# A nanobody against an anti-sigma factor antagonist

This site poses a problem of mixed chemistry: arginines, histidines and aspartates lie among nonpolar side chains and exposed backbone. A binder has to cover the greasy parts without stranding polar groups away from water. The target is an anti-sigma factor antagonist from Actinomycetes, possibly one domain of it, and the binder is a nanobody. All structures and binding effects here are computational inferences, not observations.

Target sequence: MRIERSTRGTVLVVALRGELDGAVASEVHDELDGLVAGGGGGVALDLGGMTYVSSAGLRFLLLVHHHARRRGVRLALAGVRPDVHEVMAATGFIDAFVVADSVDDAVEALVR

Starting nanobody: QVQLQESGGGLVQAGGSLRLSCAASGSLSGLVFMGWYRQAPGKEREFVATIFRVGTTFYADSVKGRFTISRDNAKNTVYLQMNSLKPEDTAVYYCAVELRSSGRYSEPTEYWGQGTQVTVSS

In silico complex, binder last:
């Protein structure tokens, strides 16, 4: 799992690349949580490169959601692959998030 | 509007058990999840457990295996069964509900209860 960051105006774009499971989630926990805490203009999570997510990985994303909510940081998911989306939908997880088809759409939703 | 009423908190000795209840009144249309959070003195409010509309559950690592979240849909009530309690579990426990209206980019809305105190003595 790699985390890549960029900026689109006031929006922080954080890309997750690879597979998100429990072991990987614990390794990247502080980095991702710190990036979300600093995203005062909103954060778009680009999930186009996330090829797999475990139940432990979903729990980690839920913790990131909770931390963003406590800090008043708006969060949107972008580019969720169909197979990953199916898993998130089946668990009800997807309903917790603003979900956009692309990073551009996510950024537009966050600046609104 | 949604109103949440927690109950079941109290003082208990380490190793003991408590069961928290949270009754929701109002419409739960658009329900995403119901859950429990806690805040110890001097700390930020932290996630404890969540149950999603379809029944999927998630737990914080610190309570996994000791706490169980459940829901009675007929009563719009969520429960937290807390077993093997430790002094570190001492906190105000808050019930929360997240709803989301239809609409492609609608933001979720959070509703919170007033909290119930759980104190675990050594």
């Amino acid at each position: 799992m790699r985390i890549e960051r960029s900026t689109r105006g006031t929006v922080l774009v954080v890309a997750l690349r690879g597979e998100l499971d429990g072991a990987v989630a614990s390794e990247v926990h502080d980095e991702l949580d710190g990036l979300v805490a600093g995203g005062g203009g909103g954060v778009a999570l680009d999930l186009g490169g996330m090829t797999y997510v475990s139940s432990a990985g979903l729990r980690f994303l839920l913790l990131v959601h909770h931390h963003a909510r406590r800090r008043g940081v708006r969060l949107a998911l972008a580019g969720v692959r169909p197979d990953v989306h199916e898993v998130m939908a089946a668990t009800g997880f997807i309903d917790a998030f603003v979900v956009a088809d692309s990073v551009d759409d996510a950024v537009e939703a966050l600046v609104r | 509007q949604v109103q949440l009423q927690e109950s079941g908190g109290g003082l208990v000795q380490a190793g003991g058990s408590l069961r928290l209840s949270c009754a929701a009144s109002g419409s739960l249309s658009g329900l995403v999840f119901m859950g429990w959070y806690r805040q110890a003195p001097g700390k930020e409010r932290e996630f404890v457990a969540t149950i999603f509309r379809v029944g999927t559950t998630f737990y914080a690592d610190s309570v996994k295996g000791r706490f169980t979240i459940s829901r009675d849909n007929a009563k719009n009530t969520v429960y937290l069964q807390m077993n093997s309690l430790k002094p570190e579990d001492t906190a105000v426990y808050y019930c929360a509900v997240e709803l989301r209206s239809s609409g492609r980019y609608s933001e979720p809305t959070e509703y919170w209860g007033q909290g119930t105190q759980v104190t675990v003595s050594s």

Numbering runs sequentially along each chain, without an antibody scheme. Edits are always in the binder, and each variant is built on and compared with the best design so far.

## CDR loops against the target's helices

The first variant changes E to Q at position 98 and P to E at position 108, both in CDR3. This form is predicted to grip the target far less tightly. Q98 keeps the hydrogen bond to target H65 and adds one to the backbone of target A96. However, E108 loses the proline's backbone hydrogen bond to target R69, and binder E107 loses its salt bridge to target R74. Removing the proline may loosen the loop, though the edits cannot be separated. The starting design stays.

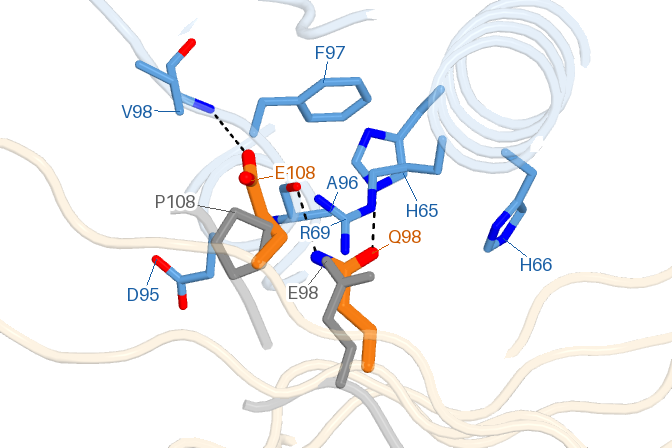
Edits at binder positions 98 and 108 near target H65, R69 and A96, with old side chains gray, new ones orange and target residues blue. Dashes in these pictures mark polar contacts in a single prediction; only those that persist from model to model count as bonds in the text.

Next come F to W at position 52, in CDR2, and Y to E at position 105, in CDR3. By the model's reckoning, this variant is about as good a binder as the start. W52 retains the contacts with target L62, G92 and F93 and also reaches A96. E105 trades a largely nonpolar patch for a salt bridge to target R112, while salt bridges to target D101 and R74 disappear. Gains and losses may cancel, and neither edit is kept.

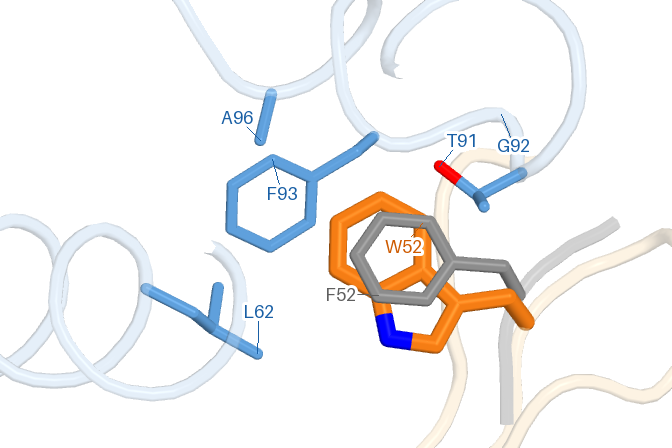
F to W at position 52, with target L62, G92, F93 and A96.

With F to Y at position 52 and R to T at position 104, in CDR3, the modelled complex seems more tightly bound. The pose shifts. Y52 leaves target G92 and F93 to lie against L62, H65, H66 and A96, hydrogen bonding to H65 and the backbone of H66. T104 gives up a salt bridge to target D101 and pairs backbone to backbone with target V99. Framework residues Y37 and F47 now meet target R70. Tyrosine plausibly suits this partly polar spot, but either edit could drive the gain. Both are carried forward.

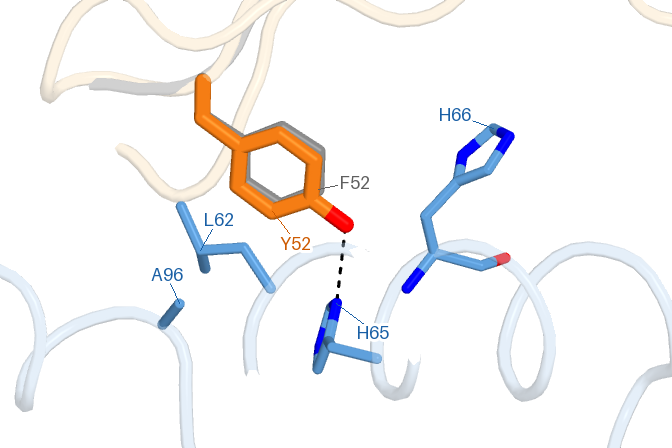
F to Y at position 52, with the old binder laid onto the new pose beside target L62, H65, H66 and A96.

Versus this new best design, E to D at position 98 is predicted to bind about equally well. The shorter acid has less side-chain contact with target R69 but preserves the salt bridge, which suggests that charge matters more than length here. E98 stays.

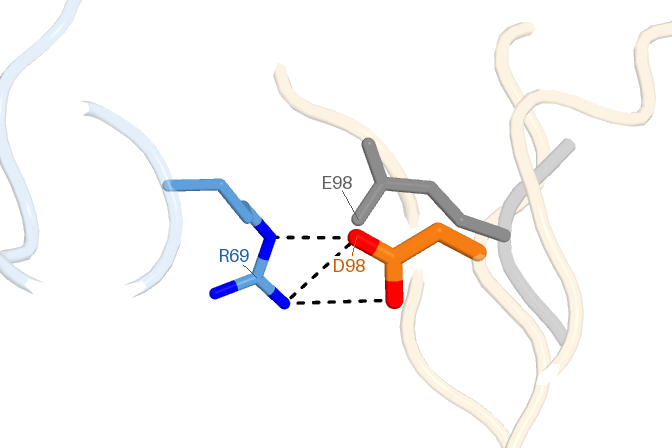
E to D at position 98, with target R69.

A form with F to R at position 33, in CDR1, and T to A at position 50, in CDR2, is computed to grip far less tightly. It cannot be placed reliably on the target, so its contacts are unknown. Beforehand, F33 rests against target R69 and T50 only grazes target H66. An arginine beside R69 could be repelled, although the alanine may also contribute. Both edits are dropped.

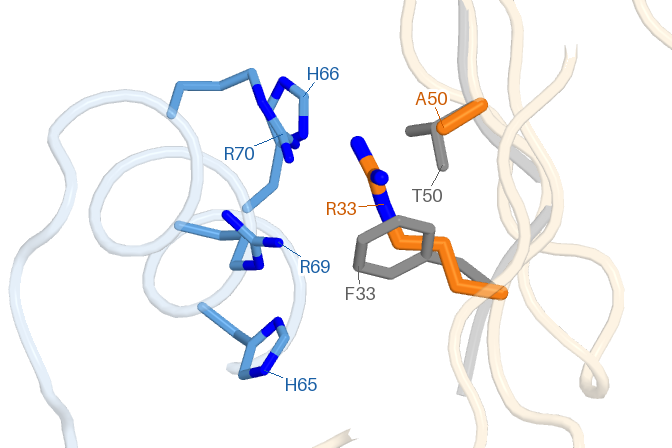
Edits at positions 33 and 50, with the variant laid onto the earlier pose near target H65, H66, R69 and R70.

The next variant combines T to P at position 50, Y to F at position 52 and R to F at position 100, in CDR3. The model makes it a much weaker binder, again without a trustworthy pose. The edits remove the hydroxyl of Y52 and the arginine that hydrogen bonds to the backbone of target D95, and proline may distort the start of CDR2. Any of these could be responsible, and none is kept.

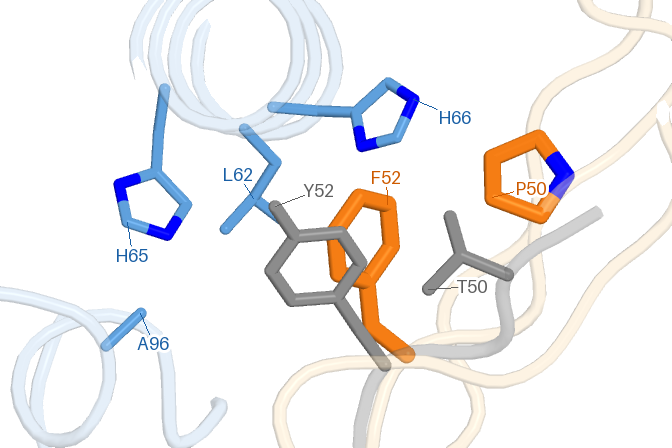
Y to F at position 52 and T to P at position 50, with target L62, H65, H66 and A96.

## CDR3 beside the target's V98

With S to E at position 101, S to A at position 106 and E to F at position 107, all in CDR3, the predicted complex seems more tightly bound. Position 101 has no lasting target contact before or after, and position 106 still just brushes target V98. F107 replaces a salt bridge to target R74 with packing against R74, L75, V98, A109 and L110. Covering this mostly nonpolar patch is the likeliest source of the gain, though the edit is not isolated. All three are carried forward.

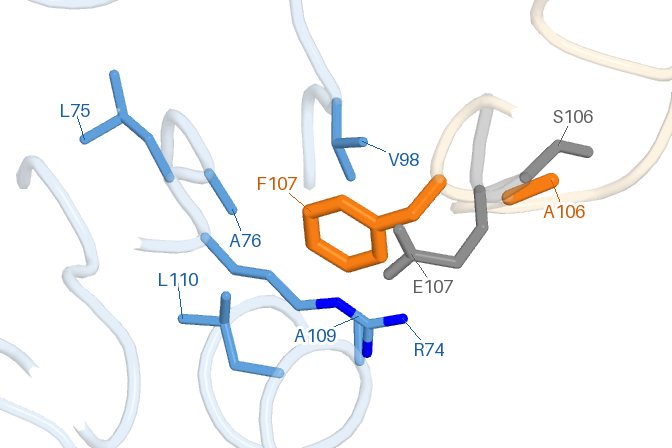
E to F at position 107 and S to A at position 106, with target R74, L75, V98, A109 and L110.

Against the best design so far, A to P at position 106 is expected to bind equally well. Either residue only skims target V98. Neighboring binder Y105 loses touch with target V99 and A100 at no evident net cost. A106 stays.

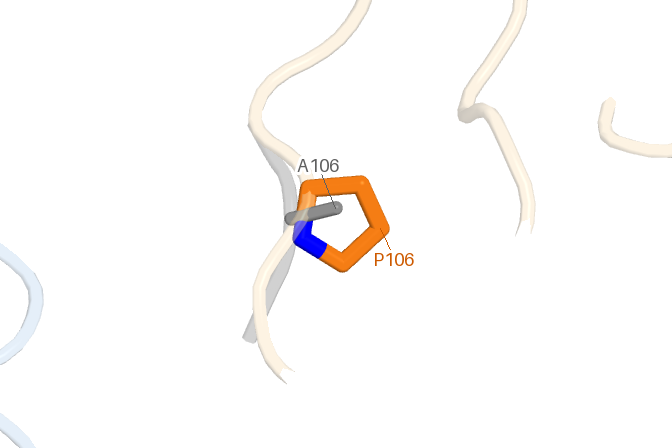
A to P at position 106, with no target residue close enough to be drawn.

The form with Y to F at position 105 and F to Y at position 107 is predicted to grip less tightly. Position 105 withdraws from target V99, A100, D105 and A109 and merely grazes R112. Y107 hydrogen bonds to the backbone of target L75 but no longer lies against A109 and L110. Accommodating the hydroxyl may pull the loop off the nonpolar surface, although this pair alone cannot assign the loss. Neither edit is kept.

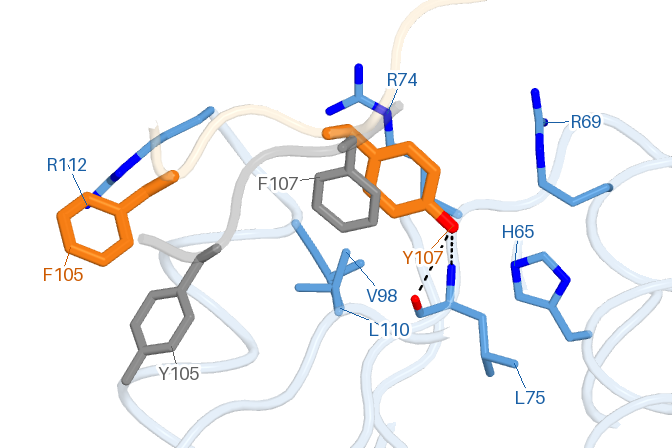
F to Y at position 107 and Y to F at position 105, with target R74, L75, V98, L110 and R112.

## Polar contacts around the target's R69 and D95

R to L at position 53, in CDR2, and E to N at position 110, in CDR3, give a variant the model rates a far weaker binder. The salt bridges from binder R53 to target D95 and from binder E110 to target R69 both vanish, and binder F33 slips off target H65 and R69. These charge pairs probably help hold the pose, but their separate shares are unknown. Both original residues stay.

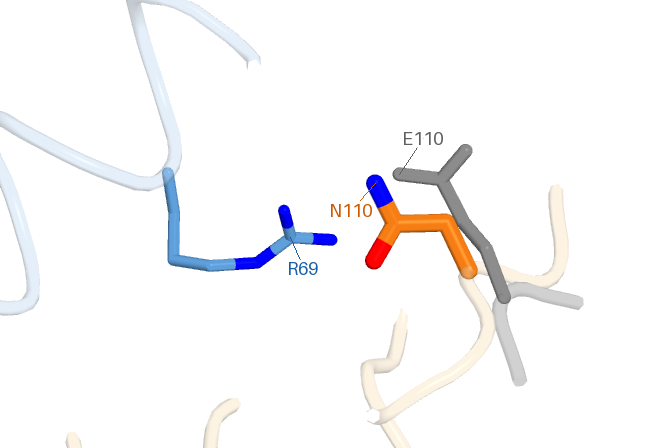
E to N at position 110, with target R69.

With Y to H at position 52 alone, the computed complex seems much more loosely bound. H52 abandons target L62, H65, H66 and A96, settling against G92 and D95 with a hydrogen bond to the latter. The pose shifts, and binder F33 leaves target R69. Histidine is also a polar ring, so tyrosine's advantage probably lies in its reach and the placement of its hydroxyl. Y52 stays.

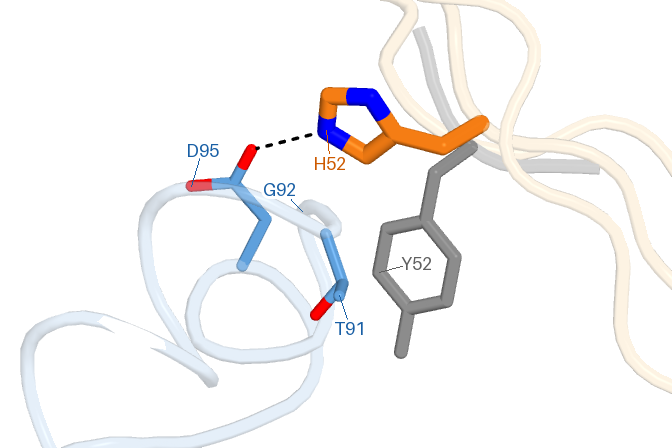
Y to H at position 52, with the old binder laid onto the new pose beside target T91, G92 and D95.

Relative to the best design so far, R to K at position 100 with F to T at position 107 is predicted to bind worse. Arginine hydrogen bonds to the backbone of target D95, A96 and F97, whereas lysine keeps only the bond to F97. The small, polar T107 makes no persistent contact, leaving the patch around target L75 and L110 uncovered. The pair is dropped.

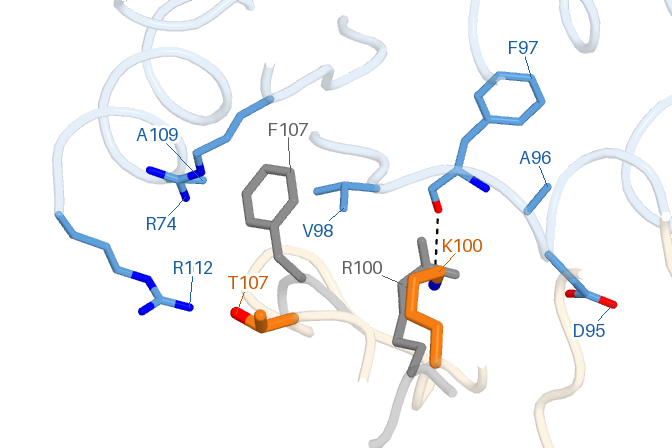
Edits at positions 100 and 107, with target R74, D95, A96, F97, V98 and A109.

The form carrying only R to K at position 100 is modelled to grip just as tightly as the best design so far. Lysine here bonds to the backbone of target D95 and F97, so either basic side chain seems able to serve these carbonyls. This points to T107 as the main cause of the previous loss. R100 stays.

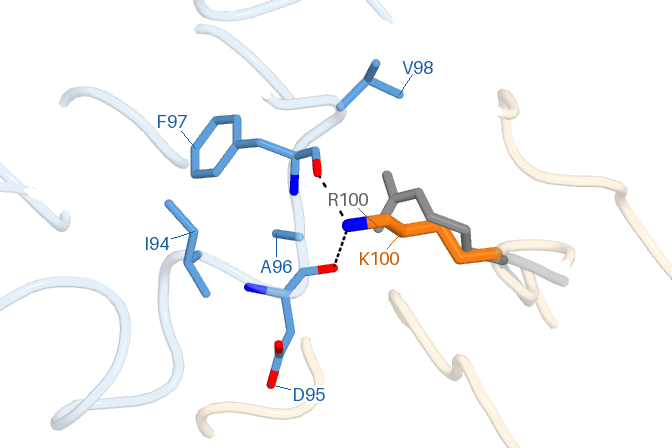
R to K at position 100, with target D95, A96 and F97.

## Side-chain shape across the CDR loops

By the model's estimate, Y to F at position 105 on its own makes an equally good binder. The ring still covers target V99, A100 and A109, exchanging D105 for V98. The hydroxyl appears dispensable, which implicates Y107 in the earlier loss when the two edits came together. The edit is not kept.

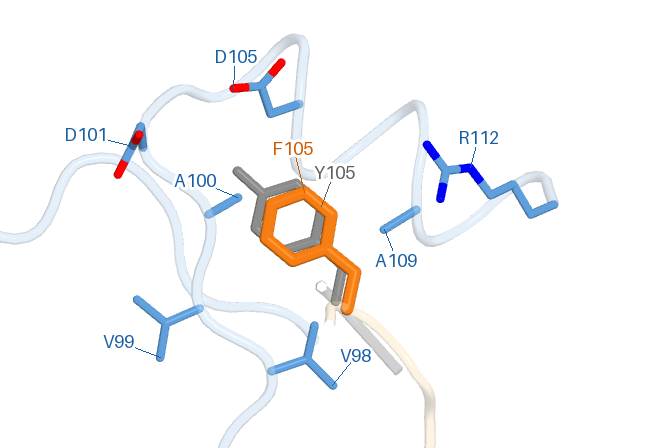
Y to F at position 105, with target V98, V99, A100, D105 and A109.

With Y to L at position 105, the predicted complex seems more tightly bound. Leucine sits against target V98, A100 and A109, giving up V99 and D105. Binder R100 gains contact with target V98 and loses its hydrogen bond to the backbone of target D95. A compact aliphatic group may fit these small nonpolar residues better than a ring, but phenylalanine touches them too, so the contacts do not fully explain the gain. L105 is carried forward.

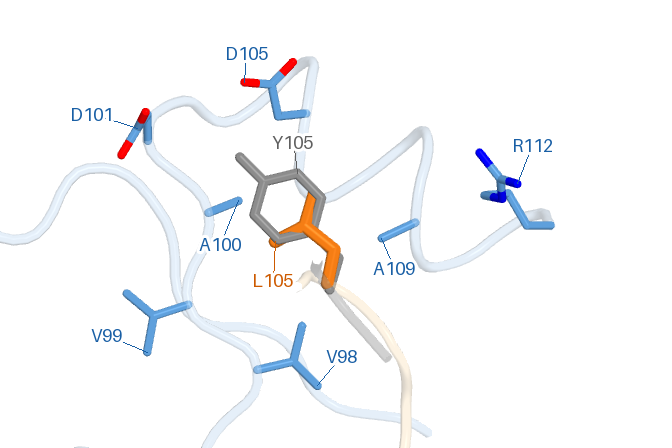
Y to L at position 105, with target V98, V99, A100, D105 and A109.

Versus this updated best design, F to L at position 107 is computed to bind worse. Leucine keeps contact with target R74 but loses L75, V98, A109 and L110. Being nonpolar is apparently not enough, and this patch seems to need the ring's reach. F107 stays.

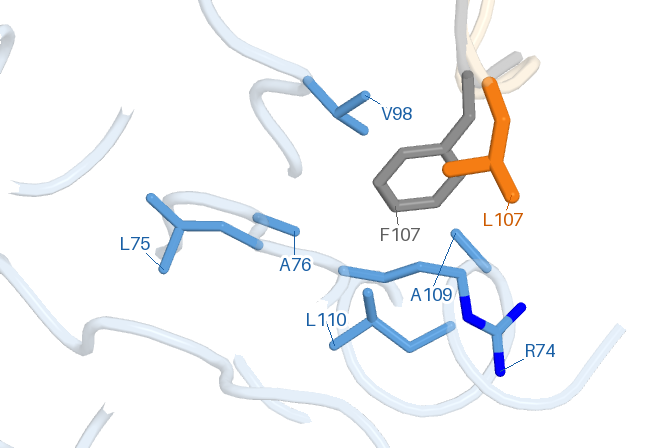
F to L at position 107, with target R74, L75, V98, A109 and L110.

The form with T to E at position 56, in CDR2, is expected to grip just as tightly. Glutamate still touches target L62 and extends to target R59, but forms no salt bridge there. Mere nearness to an opposite charge seems to add little, and T56 stays.

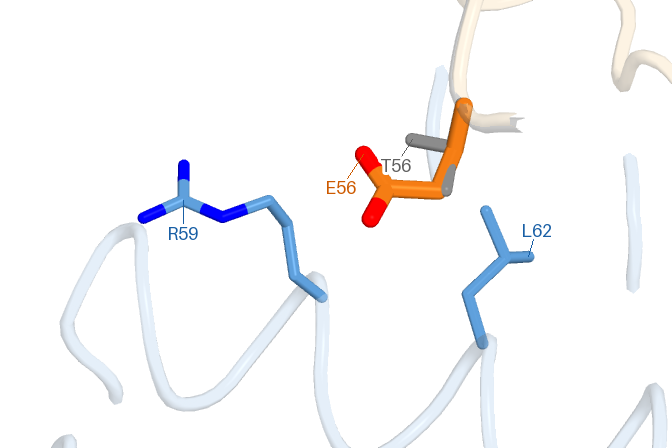
T to E at position 56, with target R59 and L62.

F to L at position 33, L to Y at position 105 and F to W at position 107 together make a weaker binder in the model. Each new side chain keeps its predecessor's target partners, and W107 adds a hydrogen bond to the backbone of target A109. The contacts offer little explanation. Undoing the favorable leucine at position 105 may account for the loss, so tryptophan cannot be judged alone. None of the edits is kept.

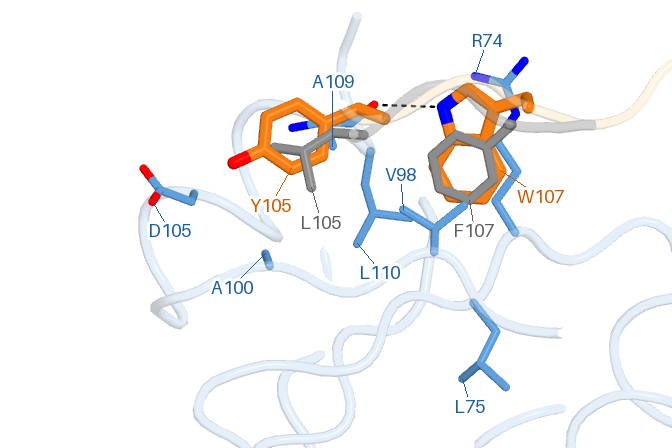
F to W at position 107 and L to Y at position 105, with target R74, L75, V98, A100, A109 and L110.

## The whole interface

The best design overall is the variant that introduces L105. It differs from the start by Y52, E101, T104, L105, A106 and F107, and is predicted to bind far better, with a confidently modelled interface.

Final nanobody: QVQLQESGGGLVQAGGSLRLSCAASGSLSGLVFMGWYRQAPGKEREFVATIYRVGTTFYADSVKGRFTISRDNAKNTVYLQMNSLKPEDTAVYYCAVELRESGTLAFPTEYWGQGTQVTVSS

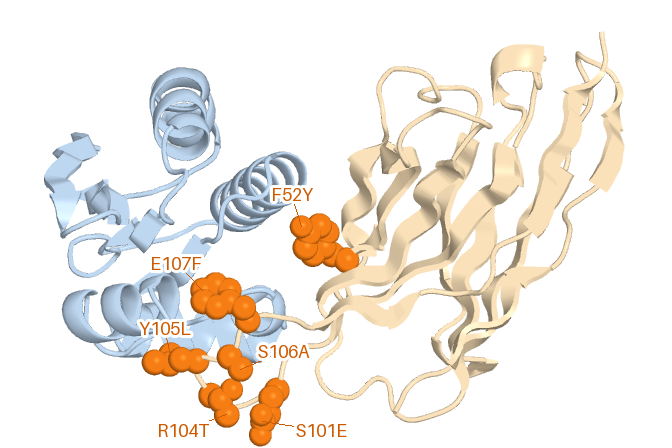
The final complex, with the target pale blue, the binder pale orange and side chains that differ from the start as orange spheres.

The predictions favor tyrosine at binder position 52, lying against target L62 and A96 and hydrogen bonding to H65 and the backbone of H66. In CDR3 they favor two differently shaped nonpolar side chains: leucine at 105 over target V98, A100 and A109, and phenylalanine at 107 spanning target R74, L75, V98, A109 and L110.

Around these, they favor keeping the charged partners: binder R53 for target D95, binder E110 and either acid at 98 for target R69, and arginine or lysine at 100 for the backbone near target F97. Binder F33, F47 and F58 supply further packing along the helix running from target L62 to R70. Positions 56 and 106 tolerate the substitutions tried.

The predictions argue against histidine at 52, smaller side chains at 107 and probably tyrosine there, and removing the charges at 53 and 110 together. Arginine at 33, proline at 50 and loss of the proline at 108 are suspect, though each is tested only alongside other edits.